Substitutions in a minibinder against a bacterial translational repressor

The starting design was an 88-residue helical minibinder, modelled against the cytotoxic translational repressor of a bacterial toxin-antitoxin stability system. All structures and binding outcomes here were predicted by computer, and none was measured.

Target sequence: MKWIIETTKKAGKQLNKLPESARLAYFTLAKEMELYGPYRTNWQHYGKLKNSDDCYHCHIVSGKPTYVVCWEIQDKKLKILEVYYVGTHENVPY

Starting design: DAYEKIFKEFKEAFRSAPGSTDAQVSIFEEFAEKFKEEAKKKGVSDKAFKNADTFANRMMTLIRAMSSEEAVEFMSQFSVKSFISLLQ

Modelled complex:
């Protein structure tokens, strides 16, 4: 069963502004999550966010700037997660 | 430019191989090899090559896990600039 990858309106706008390498990295991560789920230990700095109800993050591009993706598991039974941030490390919502 | 020619040939071949993700993986692997050969002429760092190899392996794994039609649609999201940017 594939996971459903939802995107908030804010994250959708952020995706449109990504440089090309970050776009490639994001869509690779998103396809991985669709096929294999939200637990992406094979991505840099992957982890559950503290004081969160199933929110996770990882770095998709290391450099200046570093790009980060944040997602929340919405429903484990229906396999739904939502990406709510795609942007630079300096502006992360955590 | 040489990157653009390599990418154009890749996209044409990748679209023309519907129904076989084994063929699409081979086409992607050949593309990645030609792209790295071109980057080598431009003095791209060893670290950039390692990053590119990591992404190439992820991409081949994903292509194997998709239908051929899904793989074509997935690849249509990217331009030659997407892949050049990985080498920086």
């Amino acid at each position: 069963m594939k996971w459903i990858i939802e995107t908030t309106k804010k994250a959708g706008k952020q995706l449109n502004k990504l440089p090309e390498s970050a776009r490639l990295a994001y869509f690779t991560l998103a396809k991985e999550m669709e096929l294999y789920g939200p637990y992406r230990t094979n991505w840099q700095h992957y982890g559950k966010l503290k004081n969160s109800d199933d929110c996770y993050h990882c770095h998709i591009v290391s450099g200046k700037p570093t790009y980060v993706v944040c997602w929340e598991i919405q429903d484990k039974k229906l396999k739904i997660l939502e990406v709510y941030y795609v942007g630079t490390h300096e502006n992360v919502p955590y | 430019d040489a990157y653009e020619k390599i990418f154009k040939e890749f996209k044409e071949a990748f679209r023309s191989a519907p129904g076989s993700t084994d063929a699409q993986v081979s086409i992607f692997e050949e593309f990645a090899e030609k792209f790295k050969e071109e980057a080598k002429k431009k003095g791209v760092s060893d670290k950039a090559f390692k990053n590119a190899d990591t992404f190439a392996n992820r991409m081949m794994t994903l292509i194997r896990a998709m239908s051929s039609e899904e793989a074509v649609e997935f690849m249509s999201q990217f331009s030659v600039k997407s892949f050049i940017s990985l080498l920086q």

The binder lay along a helical stretch of the target running from E20 to Y36. Its third helix placed F55, R58 and L62 near the target's A25, T28, E32 and W43. Its F74, Q77 and F78 gathered around the target's F27, while its fifth helix covered the target's E20, S21 and L24. Each mutant was made from the best design so far and compared with it.

Mutant 1. Changing R to I at position 58, in the binder's third helix, weakened the modelled interaction. Arginine had rested against the target's T28 and W43, formed a salt bridge with E32 and hydrogen-bonded to the backbone of N42. Isoleucine, shorter and nonpolar, kept only the T28 contact, which probably explains the loss.

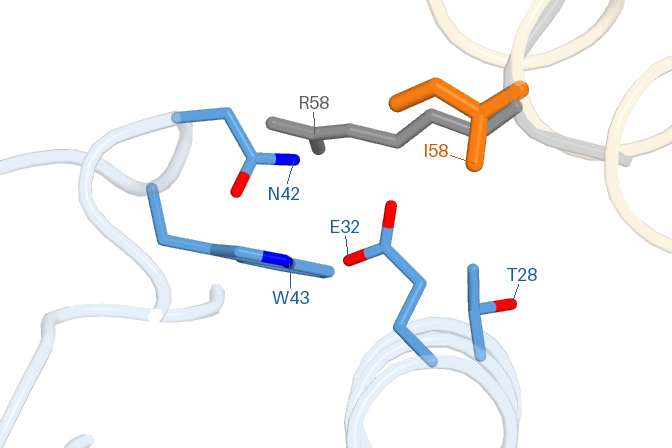
R to I at position 58 near the target's T28, E32, N42 and W43, with the old side chain gray, the new one orange and target residues blue. Only one of the repeated predictions is pictured each time, with dashes for its possible hydrogen bonds; only those that persist from model to model count as bonds in the text.

Mutant 2. With K to R at position 5, predicted binding stayed about the same. Neither side chain made lasting contact with the target from this spot in the first helix, and the positive charge was preserved. The starting design was retained.

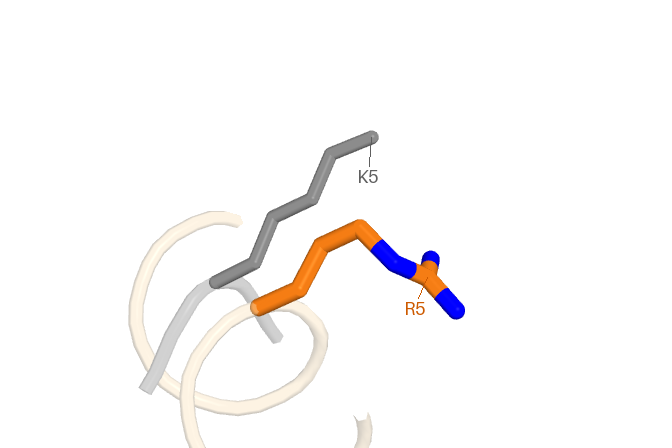
K to R at position 5, with no target residue near enough to draw.

Mutant 3. Substituting F to I at position 78 made the modelled interaction much weaker. From the loop between the fourth and fifth helices, phenylalanine had touched both L24 and F27 of the target. Isoleucine reached only L24, suggesting that the broad aromatic ring was needed to span the pair.

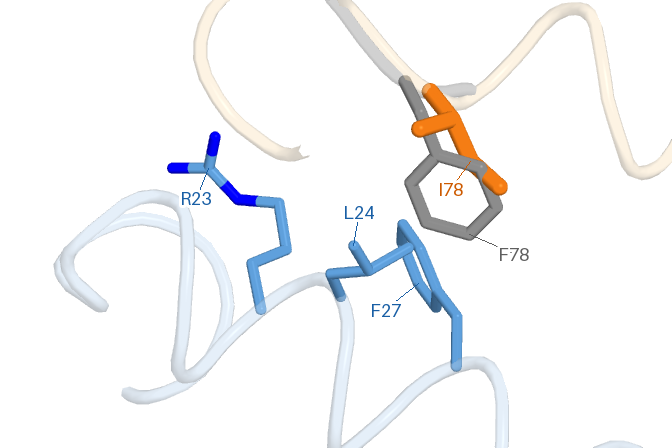
F to I at position 78, beside the target's R23, L24 and F27.

Mutant 4. The modelled interaction weakened with F to L at position 83, in the fifth helix. Leucine still touched the target's L24, but the binder's F55 lost the target's A25 and W43, and its Q77 lost F27. Despite new contacts with the target's E20, S21 and Y36, the smaller side chain may have supported the binding face less well.

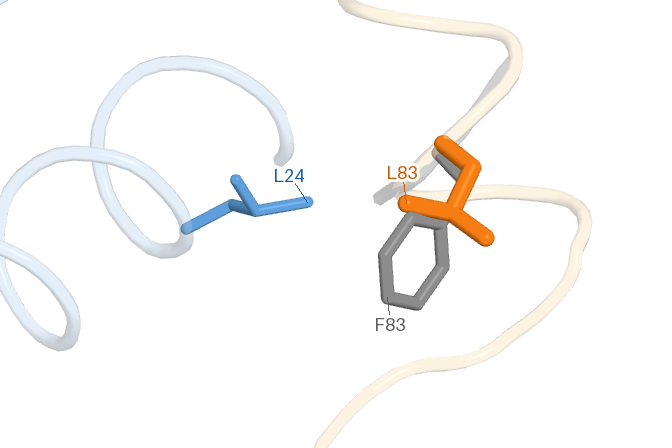
F to L at position 83, beside the target's L24.

Mutant 5. Together, M to V at position 66 and F to E at position 78 sharply weakened predicted binding. These loop residues had touched the target's K31 and its L24 and F27, respectively, but the mutant could not be placed reliably. A charge against that hydrophobic pair was plausibly costly, though the two effects could not be separated.

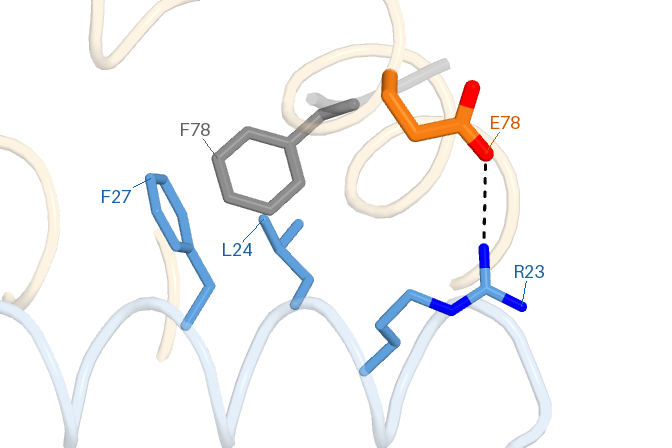
F to E at position 78, near the target's R23, L24 and F27.

Mutant 6. After F to M at position 74, in the fourth helix, the modelled interaction was weaker. Phenylalanine had lain against the target's F27 and K31, whereas methionine met only F27. The binder's R58 also lost its salt bridge, and its F55 traded the target's A25 and W43 for L24. A rigid ring may have seated the binder better than a flexible chain.

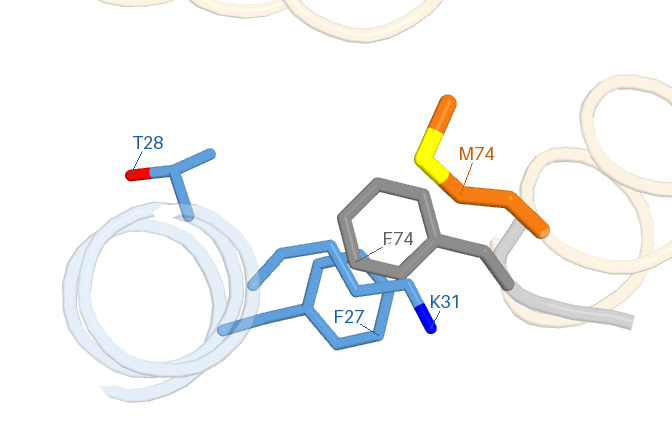
F to M at position 74, near the target's F27, T28 and K31.

Mutant 7. Predicted binding fell steeply with F to L at position 78, and the binder's position on the target became uncertain. Leucine is hydrophobic, yet like isoleucine it could not stand in for phenylalanine. The target's L24 and F27 seemed to call for the ring's size and flat shape.

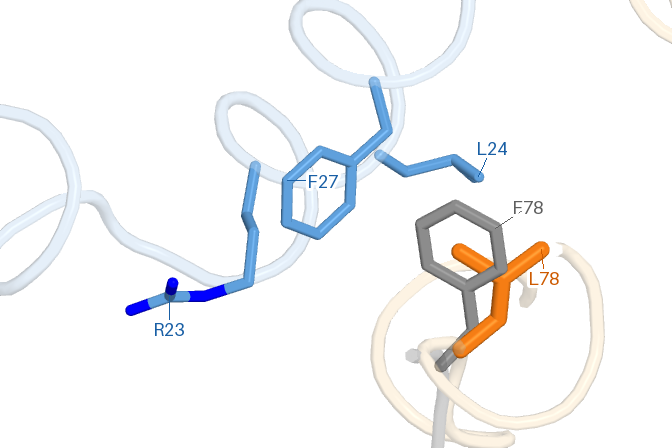
F to L at position 78, beside the target's R23, L24 and F27.

Mutant 8. Combining T to Y at position 61 with A to W at position 65 left the modelled interaction far weaker. In the third helix, threonine had only grazed the target's Y36, and alanine its L35 and Y36. No dependable binding arrangement emerged for the mutant. Two large rings may have crowded this edge, but neither was tested alone.

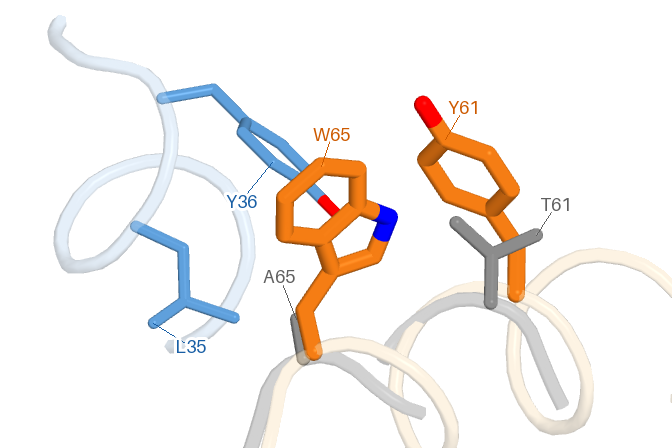
T to Y at position 61 and A to W at position 65, near the target's L35 and Y36.

Mutant 9. With S to E at position 85, in the fifth helix, the modelled interaction grew stronger. Serine had touched only the target's S21. Glutamate lay against both E20 and S21 and hydrogen-bonded to their backbone. Backbone NH groups are often free at the start of a helix, so a carboxylate probably suited this spot despite the acidic E20 nearby. This became the best design so far.

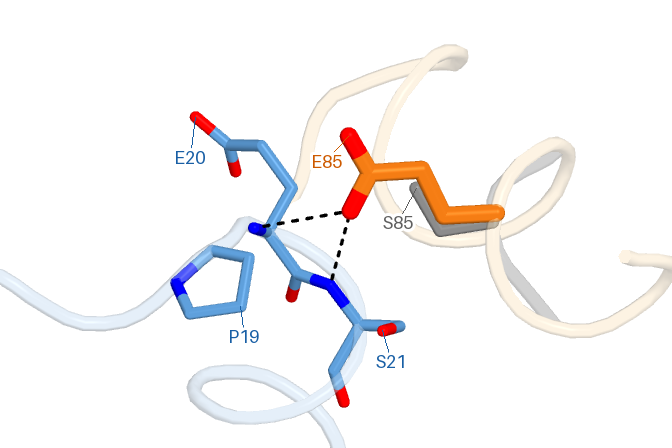
S to E at position 85, near the target's P19, E20 and S21.

Mutant 10. Changing E to V at position 85 greatly weakened the modelled interaction. Valine touched the target's S21 but made no backbone hydrogen bonds and no longer reached E20. The binder's L86 also lost S21. This supported the idea that glutamate's reach and polar tip mattered, and it stayed.

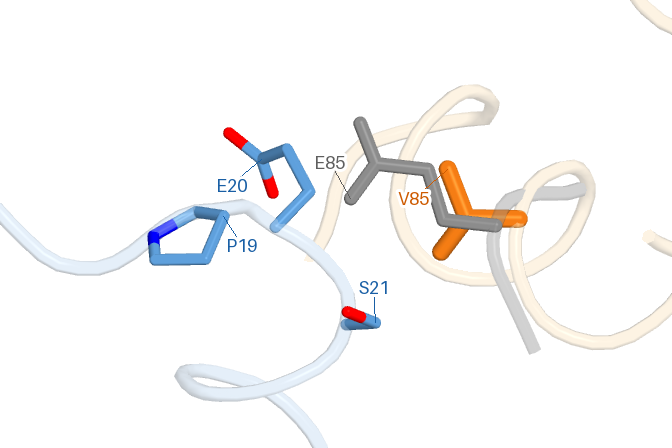
E to V at position 85, near the target's P19, E20 and S21.

Mutant 11. The substitution R to E at position 58 gave much weaker predicted binding. All of arginine's contacts disappeared, and a negative charge now sat near the target's E32. Trading attraction for repulsion likely added to the cost of the lost packing.

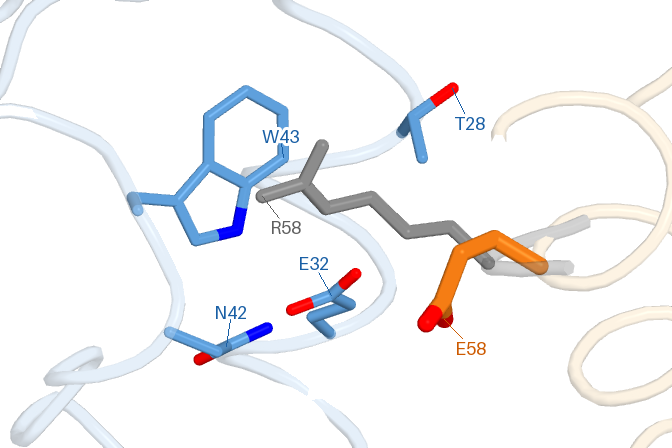
R to E at position 58, near the target's T28, E32, N42 and W43.

Mutant 12. Introducing S to P at position 67 strengthened the modelled interaction. Neither residue held any consistent contact with the target. Elsewhere, the binder's F55 gained the target's W43 and its M59 gained L24, while its F74, S82 and L86 each lost a contact. Proline may have stiffened the loop between the third and fourth helices, but the contacts offered no clear explanation. It was carried forward along with E85.

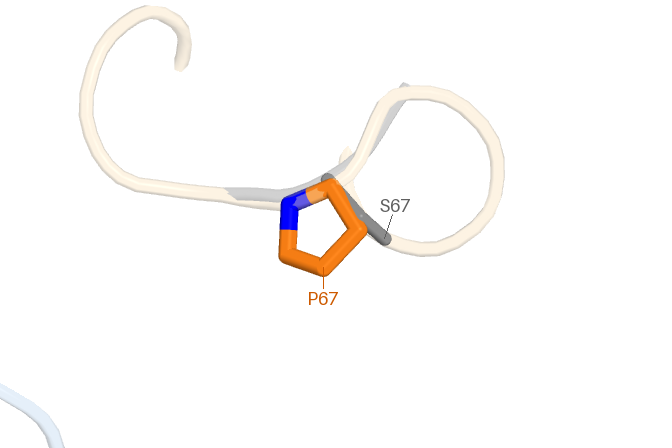
S to P at position 67, with no target residue close enough to show.

Mutant 13. The modelled interaction became far weaker with R to D at position 58. Like glutamate, aspartate gave up arginine's contacts and put a negative charge beside the target's E32. The shorter acid apparently did not escape the repulsion.

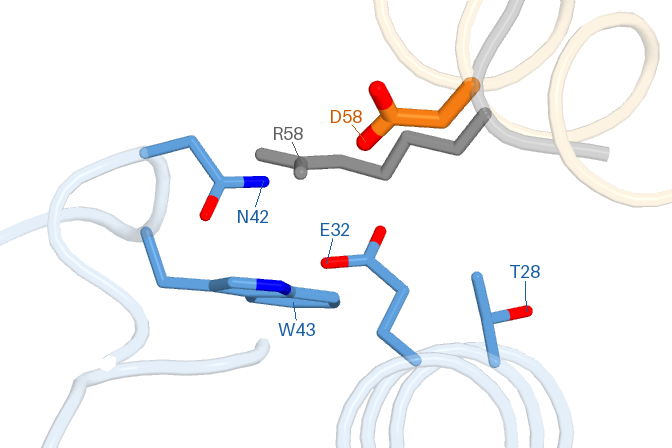
R to D at position 58, near the target's T28, E32, N42 and W43.

Mutant 14. Making F to G at position 55 cut predicted binding sharply. The ring had extended from the third helix to the target's L24, A25, T28 and W43, and glycine engaged none of them. It probably left a hydrophobic hollow unfilled and may also have loosened the helix.

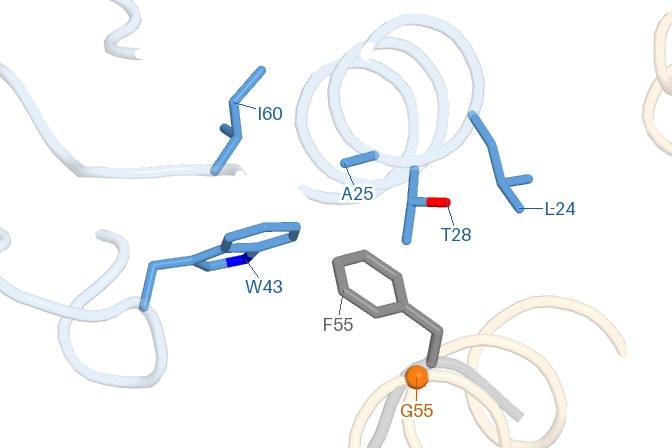
F to G at position 55, near the target's L24, A25, T28, W43 and I60.

Mutant 15. Going from E to D at position 70, in the fourth helix, left the modelled interaction essentially unchanged. Glutamate had formed salt bridges with the target's K2 and K31 while sitting near the like-charged E34. Aspartate kept only the K2 bridge, so a lost attraction and a relieved repulsion may have cancelled. Glutamate was retained.

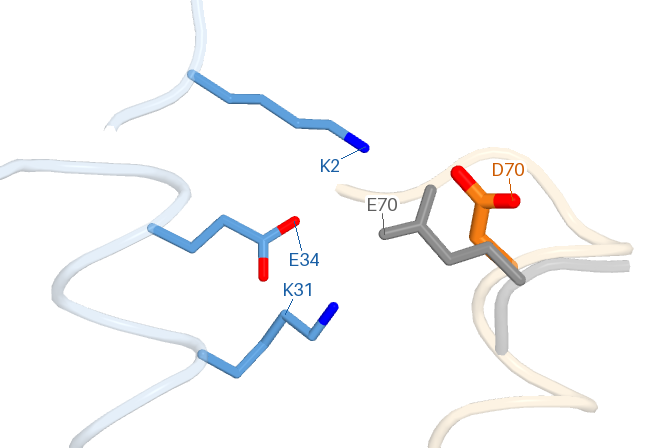
E to D at position 70, near the target's K2, K31 and E34.

Mutant 16. Pairing R to Y at position 58 with F to E at position 74 made the modelled interaction much weaker, with no trustworthy placement of the binder. Tyrosine could not replace arginine's salt bridge to the target's E32, and glutamate removed the ring that had lain against its K31. Either or both could have been responsible.

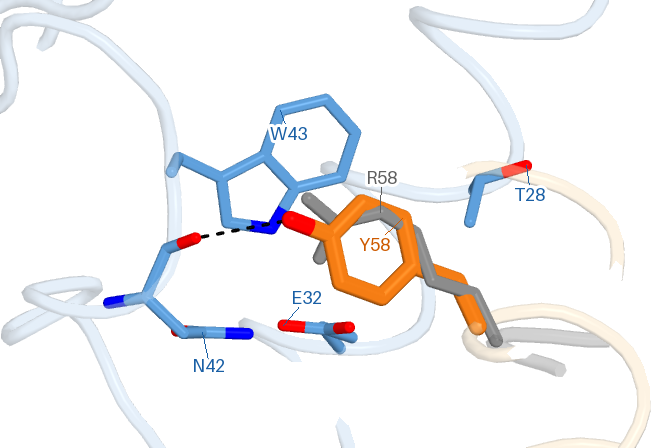
R to Y at position 58, near the target's T28, E32, N42 and W43.

Mutant 17. With F to Y at position 83, predicted binding dropped a long way. Tyrosine still met the target's L24, though the binder's M59 no longer did, and its F74 and S82 each gained a contact. These small shifts did not explain so large a drop. The added hydroxyl may have fitted poorly in nonpolar surroundings.

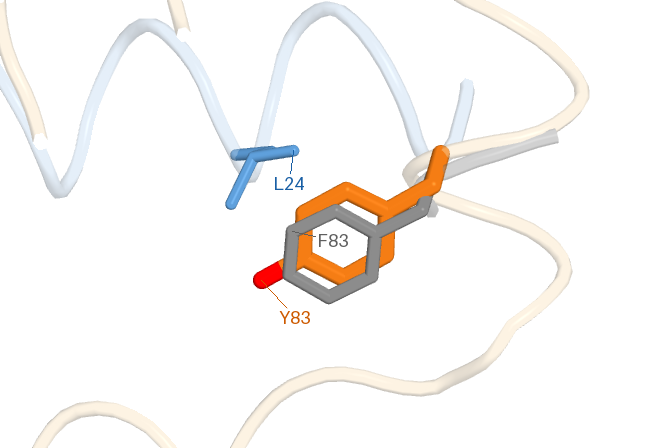
F to Y at position 83, beside the target's L24.

Mutant 18. A far weaker modelled interaction followed F to M at position 83. Contact with the target's L24 persisted, but the binder's F55, M59 and Q77 lost the target's T28, L24 and F27, respectively, while its F74 and S82 gained contacts. Leucine, tyrosine and methionine had all reached L24 and all fared worse, suggesting that phenylalanine's exact shape mattered.

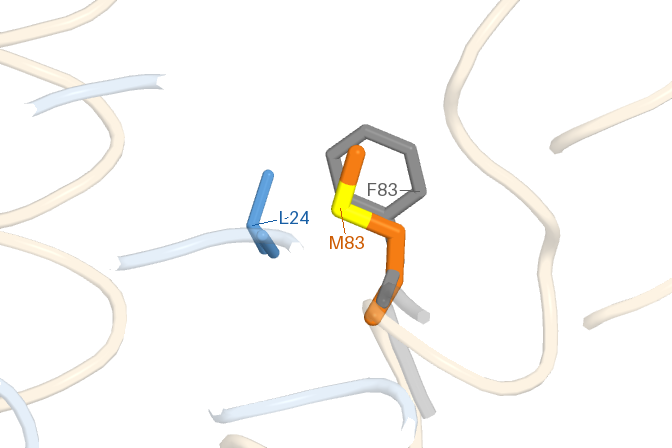
F to M at position 83, beside the target's L24.

Mutant 19. Made together, N to R at position 51 and S to G at position 82 strengthened the modelled interaction. Position 51, in the third helix, had no regular target contact before or after. In the fifth helix, S82 had hydrogen-bonded to the target's E20 and touched L24, whereas glycine only brushed that region. The binder's S79 now bonded to the target's E20, its E85 added a hydrogen bond to S21, and its F74 reached T28. Glycine may have let the helix settle closer, but neither substitution could be credited alone. Both were kept.

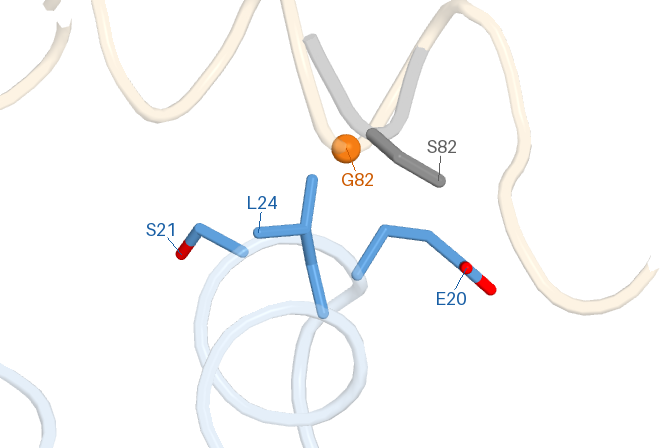
S to G at position 82, near the target's E20, S21 and L24.

Mutant 19 was the best design overall, carrying R51, P67, G82 and E85. Its interface was modelled with confidence, and its predicted binding was much stronger than that of the starting design.

Final design: DAYEKIFKEFKEAFRSAPGSTDAQVSIFEEFAEKFKEEAKKKGVSDKAFKRADTFANRMMTLIRAMPSEEAVEFMSQFSVKGFIELLQ

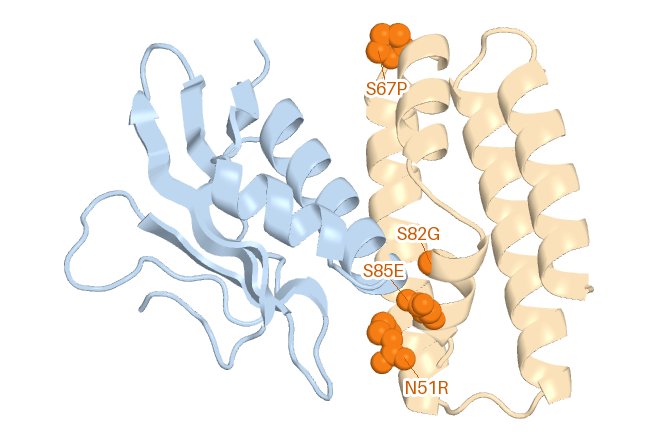
The final complex, with the target pale blue, the binder pale orange and side chains that differ from the start shown as orange spheres.

Against this target, the predictions favored a hydrophobic center with well-placed polar contacts at either side. Phenylalanine was preferred at binder positions 55, 74, 78 and 83, together covering the target's L24, A25, F27, T28, K31 and W43. On one side, arginine at binder position 58 supplied the reach and positive charge to engage the target's E32, N42 and W43. On the other, glutamate at binder position 85 bonded to the backbone of the target's E20 and S21. Either acid served at binder position 70, opposite the target's K2. Proline at 67 was also favored, as were R51 and G82 as a pair.

The predictions argued against acids or isoleucine at binder position 58, glycine at 55 and valine at 85, and against adding large rings at 61 and 65 together. They also disfavored seemingly mild replacements for the phenylalanines at 74, 78 and 83, even ones that stayed hydrophobic and still touched the target.